# Side-chain changes in a minibinder against an ABM domain-containing protein

The target is an ABM domain-containing protein from Mariluticola halotolerans.

Target sequence: MMSNLRAAVATLFFALPSTGFAQDGTILVIASHPVIDYEQWRTVYDGFADEQRAGGVLEEEVLRDIENPNMVYVLHRFTDVAAANAYFASPVLQAGMKDAGVAGPPTIAIVRSAD

Starting minibinder: MEKMSKEELEEKLTELLKEIERLLKSGEPGAEEALEEVKEEHLKYWEALREQFGEKAAISFAYSYMQ

Folding the sequences together gives this model.
Amino acid sequence: MMSNLRAAVATLFFALPSTGFAQDGTILVIASHPVIDYEQWRTVYDGFADEQRAGGVLEEEVLRDIENPNMVYVLHRFTDVAAANAYFASPVLQAGMKDAGVAGPPTIAIVRSAD
Amino acid sequence: MEKMSKEELEEKLTELLKEIERLLKSGEPGAEEALEEVKEEHLKYWEALREQFGEKAAISFAYSYMQ
Repeated sequence: MMSNLRAAVATLFFALPSTGFAQDGTILVIASHPVIDYEQWRTVYDGFADEQRAGGVLEEEVLRDIENPNMVYVLHRFTDVAAANAYFASPVLQAGMKDAGVAGPPTIAIVRSAD
Repeated sequence: MEKMSKEELEEKLTELLKEIERLLKSGEPGAEEALEEVKEEHLKYWEALREQFGEKAAISFAYSYMQ
């Protein structure tokens, strides 16, 4: 009984890992595009947080260019390319993000760790 | 399936997404059944885009549509 309680406490402390830099075997989708208004775009983007988790997004991050804060870089990590494709294939995602205020064509990189 | 150009596939996907948007806003009877049929058609053309032009092309379409 006591060893299980102690092990559970230690496991919970170490079982909350940051997956932000765990890149082996996973892929990262990097999209960059301008937005018309960051706050409007971010509000719509944040509305899909549950869909990201349910859709297999392991981690995400939104970055803004320091010289042009309306240029955003959106990072999504997935187990593999098939998982990324399945997530972005969702027509509800595509339709629901319409009019979020993307202001120009995206640049997409699909990458994995060089290591 | 006859090969379509990338532009033809993207145009078809755009048409289907516009119908999906309309059906999502509709309260009409039968909209839910129609929505599932259009989603299935969208997936067919999505897979064609991916298979013919690659994963990046498909994901790029999704981001471009979201504009």

Every structure described here, and every gain, loss or unchanged result, is a computed estimate rather than a measurement.

## p.Leu24Phe/p.Arg50Leu/p.Lys56Arg/p.Met66Ile

With the starting design as the template, these changes have a strongly negative predicted effect. In the binder's third helix, Met66 lies against target Leu93, Gln94 and Met97. The shorter, branched isoleucine gives up Leu93 and meets Val102 instead. Binder Phe24 finds no stable partner, Leu50 stays against target Asn85, and Arg56 trades packing on target Ile110 for a hydrogen bond to the Ile108 backbone. Binder Trp46 also loses its hydrogen bond to Asn85. No single change can be blamed, and the template is kept.

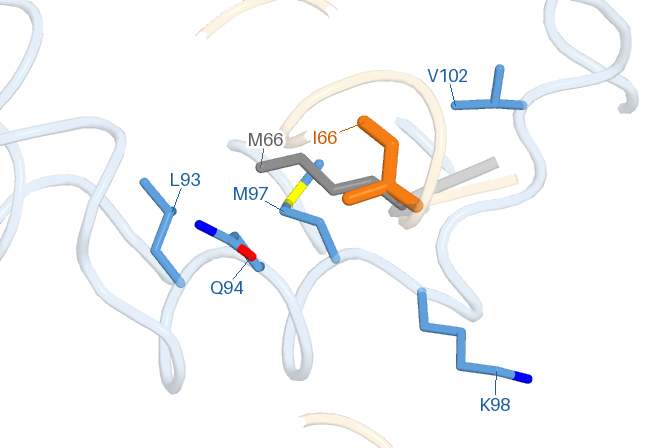
The p.Met66Ile change near target Leu93, Gln94, Met97 and Val102, with the old side chain gray, the new one orange and target residues blue. Only one of the repeated predictions is pictured each time, with dashes for its possible hydrogen bonds; the description keeps to bonds found in a majority of the models.

## p.Trp46Phe

The modelled interface deteriorates when phenylalanine replaces Trp46 in the binder's second helix. Tryptophan rests on Asn85, Phe88 and Ala89 of a target helix and hydrogen-bonds to Asn85. Phenylalanine keeps Phe88 and Ala89 but loses Asn85 altogether. Its smaller ring has no hydrogen-bond donor, which probably contributes to the decline. Trp46 stays.

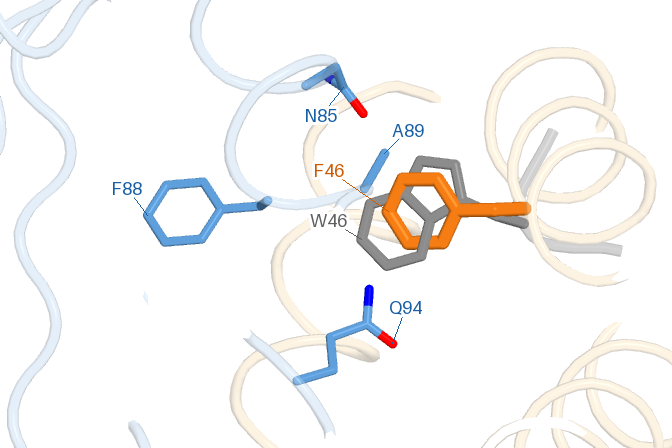
The p.Trp46Phe change beside target Asn85, Phe88 and Ala89.

## p.Trp46Phe/p.Ser60Thr

This pair is predicted to diminish binding. Binder Phe46 again lacks the link to target Asn85, while Thr60, in the third helix, only grazes target Ile108. Binder Leu43 gains packing on target Ala89 and Pro91, and binder Lys56 bonds to the target's Ile108 backbone, but these additions apparently cannot make up for the tryptophan. Neither change is kept.

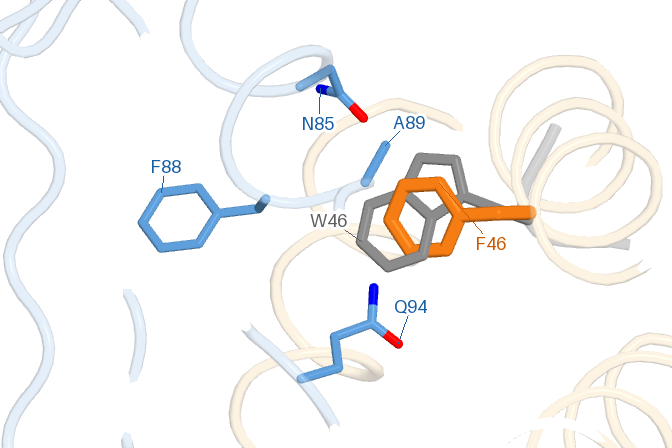
Binder position 46 in this variant, showing p.Trp46Phe with target Asn85, Phe88 and Ala89.

## p.His42Tyr/p.Trp46Tyr

Placing tyrosines at both positions in the second helix makes the modelled interface deteriorate sharply. Binder His42 packs against target Pro91 and hydrogen-bonds to Gln94. Tyr42 keeps that bond and adds one to the Ala89 backbone, but leaves Pro91. Binder Tyr46 preserves a bond to target Asn85 yet loses Phe88. Hydrogen bonds alone thus seem insufficient where nonpolar packing is lost. The template stands.

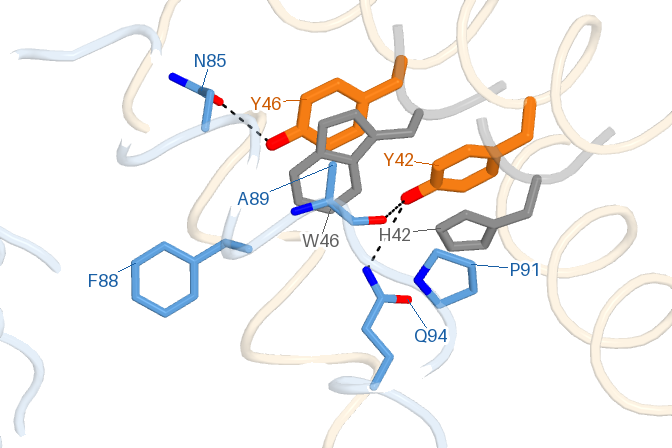
The p.His42Tyr/p.Trp46Tyr changes with target Asn85, Phe88, Ala89, Pro91 and Gln94.

## p.Ile59Thr/p.Ser64Asn

For these third-helix changes, the predicted effect is strongly negative. Binder Thr59 retains isoleucine's contact with target Phe88 and adds Ile108, while binder Asn64 settles on target Pro106, which serine only brushed. New hydrogen bonds form elsewhere, although binder Trp46 stops packing on target Asn85. A polar hydroxyl may be costly between hydrophobic side chains, but the pair does not isolate that effect. Both changes are discarded.

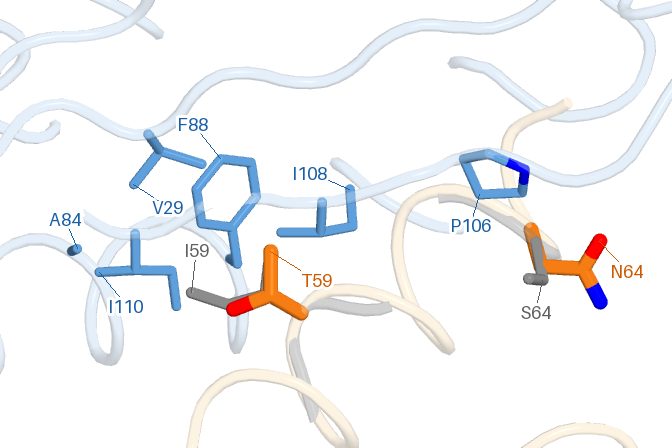
The p.Ile59Thr/p.Ser64Asn changes with target Phe88, Pro106 and Ile108.

## p.His42Tyr/p.Lys44Glu/p.Trp46Phe/p.Arg50Val

Together, these second-helix changes are predicted to diminish binding greatly. Binder Tyr42 engages target Ala89 and Pro91 but lacks histidine's bond to Gln94. Binder Phe46 holds only target Ala89, and Val50 scarcely reaches target Asn85. Binder position 44 makes no lasting contact with either side chain. A weakened hold around Asn85 and Phe88 is a plausible cause, and the template is unchanged.

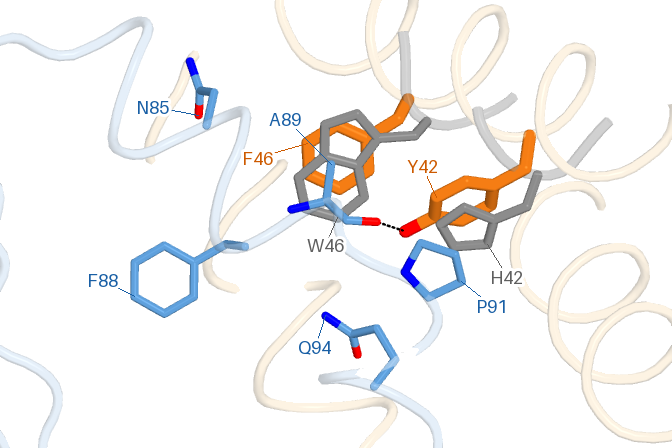
The p.His42Tyr/p.Trp46Phe changes with target Asn85, Phe88, Ala89, Pro91 and Gln94.

## p.Arg50Val

On its own, this change has an essentially neutral predicted effect. Valine packs against target Asn85 just as arginine does, so a long, positively charged side chain appears unnecessary at binder position 50. This also suggests that valine was not the main cost in the previous variant. With nothing gained, the template keeps Arg50.

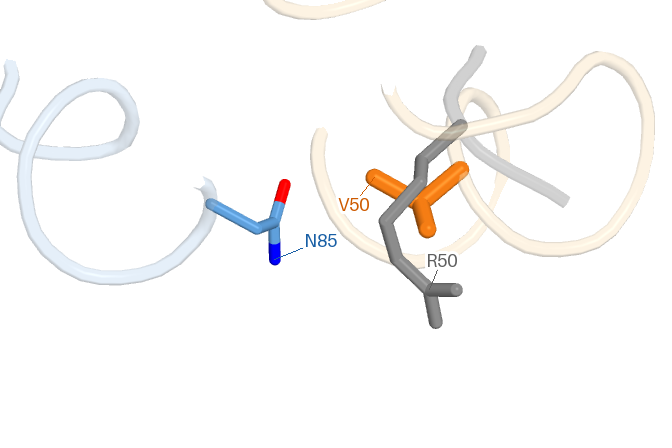
The p.Arg50Val change next to target Asn85.

## p.Glu55Ser/p.Ser60Thr

The modelled interface improves with this third-helix pair. Binder Glu55 packs on target Val81 and hydrogen-bonds to Asn85, whereas serine only skims them. Binder Thr60 now rests on Ile108 in a target strand, and the backbone of binder Gln67 bonds to target Lys98. Threonine's extra methyl group may suit the nonpolar strand, and removing a charge beside Val81 may also help, but their contributions are not separated. This variant becomes the template.

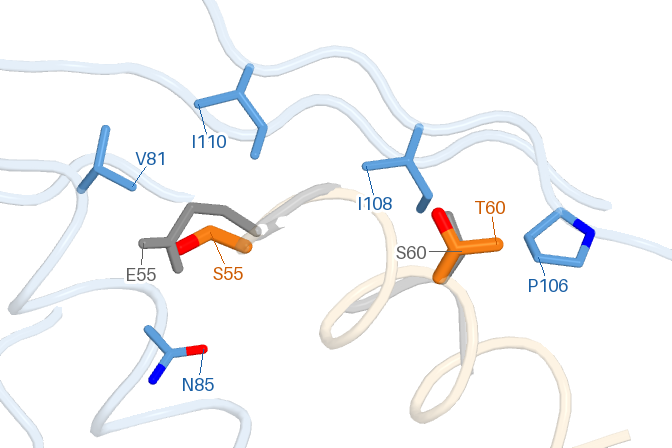
The p.Glu55Ser/p.Ser60Thr changes with target Val81, Asn85, Pro106 and Ile108.

## p.Leu17Ala/p.Glu21Tyr/p.Lys56Gln/p.Ala62Ile

The predicted effect of this combination is large and negative. In the binder's first helix, Ala17 loses leucine's contact with target Pro91, and Tyr21 moves from target Ala95 to Lys98 and Asp99. Binder Gln56 adds a bond to the target's Ile108 backbone, and the bulkier Ile62 still meets target Gln94. Hydrogen bonds from binder Trp46 to target Asn85 and from the binder's Tyr65 backbone to target Lys98 disappear. These distant losses suggest a shifted fit, and the template is retained.

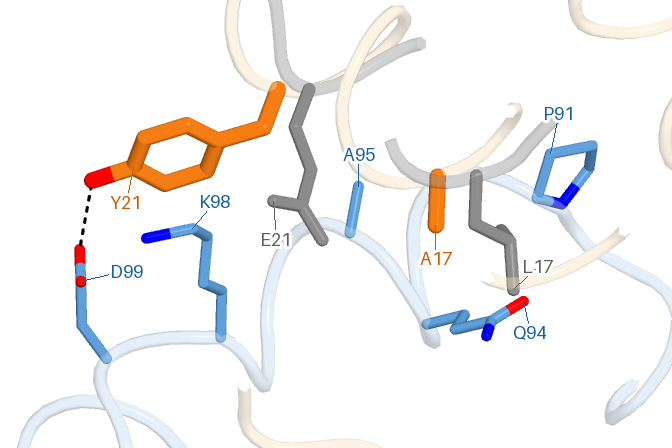
The p.Leu17Ala/p.Glu21Tyr changes with target Pro91, Gln94, Ala95, Lys98 and Asp99.

## p.Trp46Phe/p.Thr60Ser

The modelled interface deteriorates markedly with these changes. Binder Phe46 once more loses target Asn85, and Ser60 is left with only a glancing contact to target Ile108. A new bond from binder Ser55 to Asn85 does not rescue the variant. The decline is larger than for p.Trp46Phe alone, hinting that Thr60 helps, although the templates differ. Trp46 and Thr60 both remain.

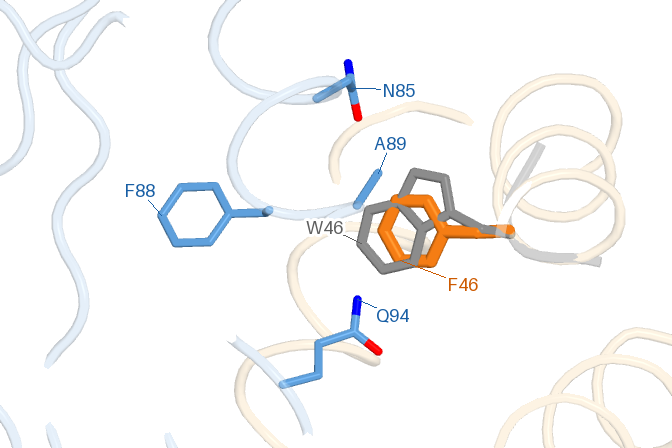
The p.Trp46Phe change in this variant, with target Asn85, Phe88 and Ala89.

## p.Leu24Ile/p.Ser55Asp

These changes are predicted to diminish binding. Binder Asp55 restores the packing on target Val81 and the bond to Asn85 that glutamate once made. Binder Ile24 picks up target Val92, while binder Tyr63 loses target His33. The added contacts do not explain the decline, though a poorly tolerated negative charge at position 55 would fit both this result and the earlier move to serine. The variant is set aside.

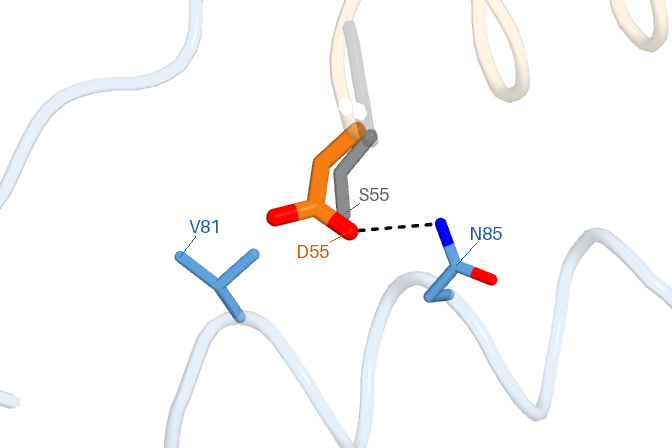
The p.Ser55Asp change with target Val81 and Asn85.

## p.Glu32Lys/p.Ala34Lys/p.His42Asp/p.Arg50Val

For this second-helix set, the predicted effect is positive. Neither new lysine steadily touches the target, and binder Val50 packs on target Asn85 as arginine did. Binder Asp42 gives up histidine's bond to target Gln94 and only brushes Ala89 and Pro91. Binder Trp46 now bonds to the backbone of Asn85, Ser55 also bonds to that residue, and Ile59 takes over from Thr60 against target Ile108. A smaller residue at position 42 may let the helices settle differently, but no change is individually shown to be responsible. All of them enter the template.

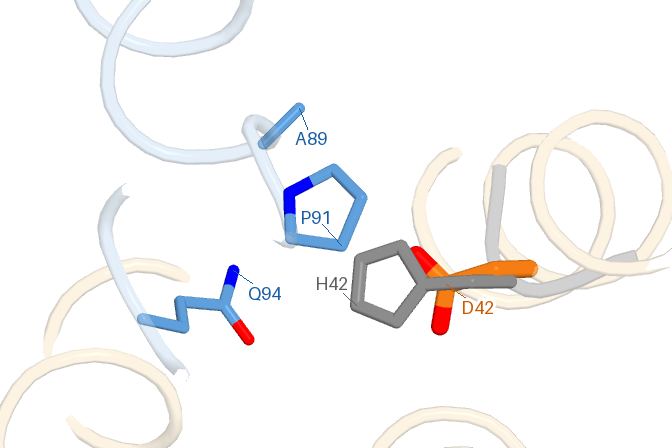
The p.His42Asp change with target Ala89, Pro91 and Gln94.

## p.Leu17Gln

Glutamine at this first-helix position is predicted to diminish binding. Binder Leu17 packs against target Pro91 and Gln94, and glutamine exchanges that packing for a hydrogen bond to Gln94. Alanine also lost Pro91 earlier, so the position probably needs a nonpolar side chain long enough to cover the proline ring. Leucine is kept.

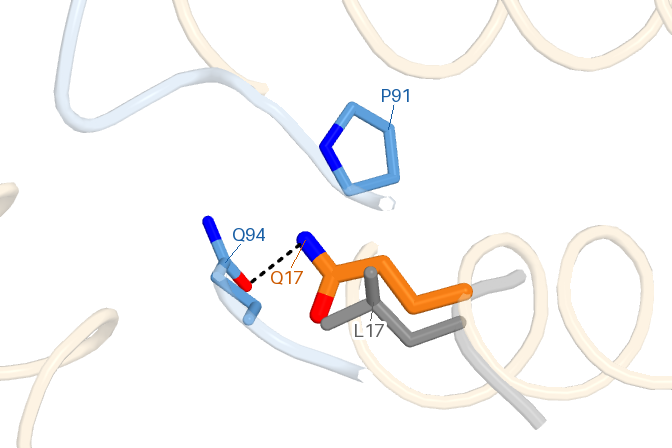
The p.Leu17Gln change with target Pro91 and Gln94.

## p.Trp46Tyr

Tested alone, this change makes the modelled interface deteriorate severely. Binder Tyr46 contacts target Phe88 and Ala89 but loses both the packing on Asn85 and the bond to its backbone. The earlier Tyr46 variant held Asn85 and lost Phe88. Of the aromatic residues tried, only tryptophan spans both, probably because its broad indole ring combines nonpolar surface with a well-placed donor. The template keeps it.

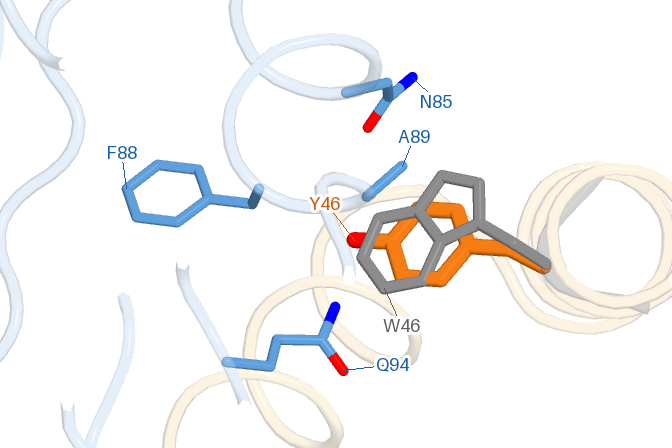
The p.Trp46Tyr change with target Asn85, Phe88 and Ala89.

## p.Tyr63Ile

Isoleucine at this third-helix position is predicted to boost binding. Binder Tyr63 lies among target Ala31, His33, Phe88, Pro106 and Ile108, and isoleucine keeps only His33, Phe88 and Pro106. Nearby, binder Thr60 gains target Pro106, binder Lys56 shifts from target Ile108 to Ile110, and the binder's Tyr65 backbone bonds to target Lys98. A compact side chain with no hydroxyl to bury may seat the helix better in this largely nonpolar site. The change is carried into the template.

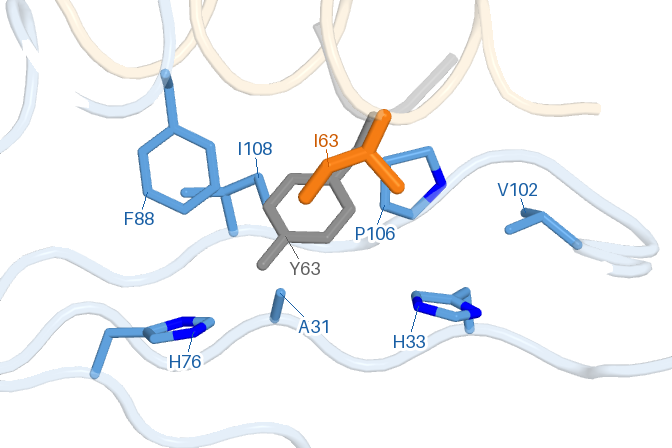
The p.Tyr63Ile change with target Ala31, His33, Phe88, Pro106 and Ile108.

## p.Asp42Glu/p.Lys56Ala

The predicted effect of this pair is strongly negative. Binder Glu42, though longer than aspartate, still only grazes the target. Binder Ala56 lacks the hydrocarbon stem that lysine lays against target Ile110. Binder Trp46 also loses its packing on target Asn85, and binder Met66 leaves target Val102. Either change could be loosening the fit, and neither is adopted.

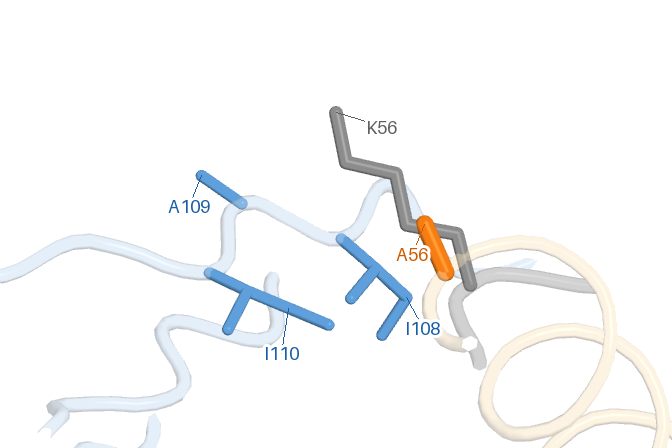
The p.Lys56Ala change with target Ile108, Ala109 and Ile110.

## p.Asp42His/p.Tyr65Arg

The modelled interface deteriorates with these changes. Binder His42 regains target Pro91. Binder Arg65 hydrogen-bonds to target Gln94 but loses tyrosine's packing and backbone bond with Lys98, perhaps because like charges repel. Binder Glu21 forms a salt bridge with that lysine, while binder Ile63 loses target His33. The effects of the two changes cannot be separated, and the template stands.

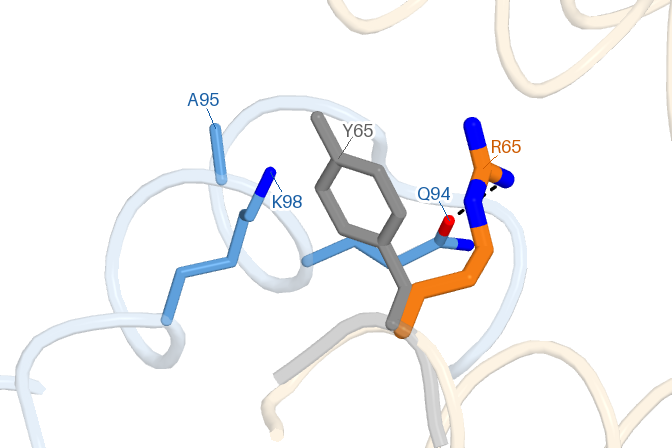
The p.Tyr65Arg change with target Gln94, Ala95 and Lys98.

## The final design and what the target favors

The best design carries p.Glu32Lys/p.Ala34Lys/p.His42Asp/p.Arg50Val/p.Glu55Ser/p.Ser60Thr/p.Tyr63Ile. Its interface is modelled with confidence and is predicted to be greatly improved over the start.

Final sequence: MEKMSKEELEEKLTELLKEIERLLKSGEPGAKEKLEEVKEEDLKYWEALVEQFGSKAAITFAISYMQ

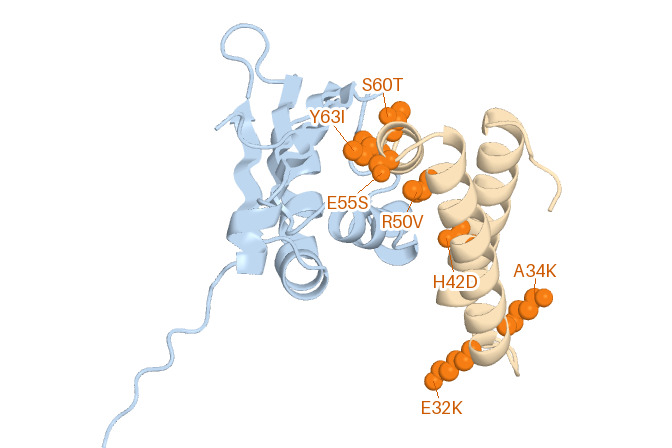
The final complex, with the target pale blue, the binder pale orange and side chains that differ from the start shown as orange spheres.

The predictions most clearly favor three binder residues, each tested by a single change: Trp46 to span target Asn85, Phe88 and Ala89, Leu17 to cover target Pro91, and a compact, hydrophobic Ile63 against target His33, Phe88 and Pro106. Binder position 50 accepts either arginine or valine.

Less certainly, because the evidence comes from combined changes, they favor nonpolar Ile59 against target Phe88 and Ile108, Thr60 beside target Pro106, and flexible Met66 against target Leu93, Met97 and Val102. They also lean toward a small, neutral Ser55 near target Asn85, a short Asp42, the long stem of Lys56 on target Ile110, and aromatic Tyr65 against target Lys98.

The predictions disfavor smaller aromatic rings at binder position 46, glutamine at 17 and, tentatively, acidic residues at 55. Above all, they discourage giving up well-fitted nonpolar packing merely to add a hydrogen bond.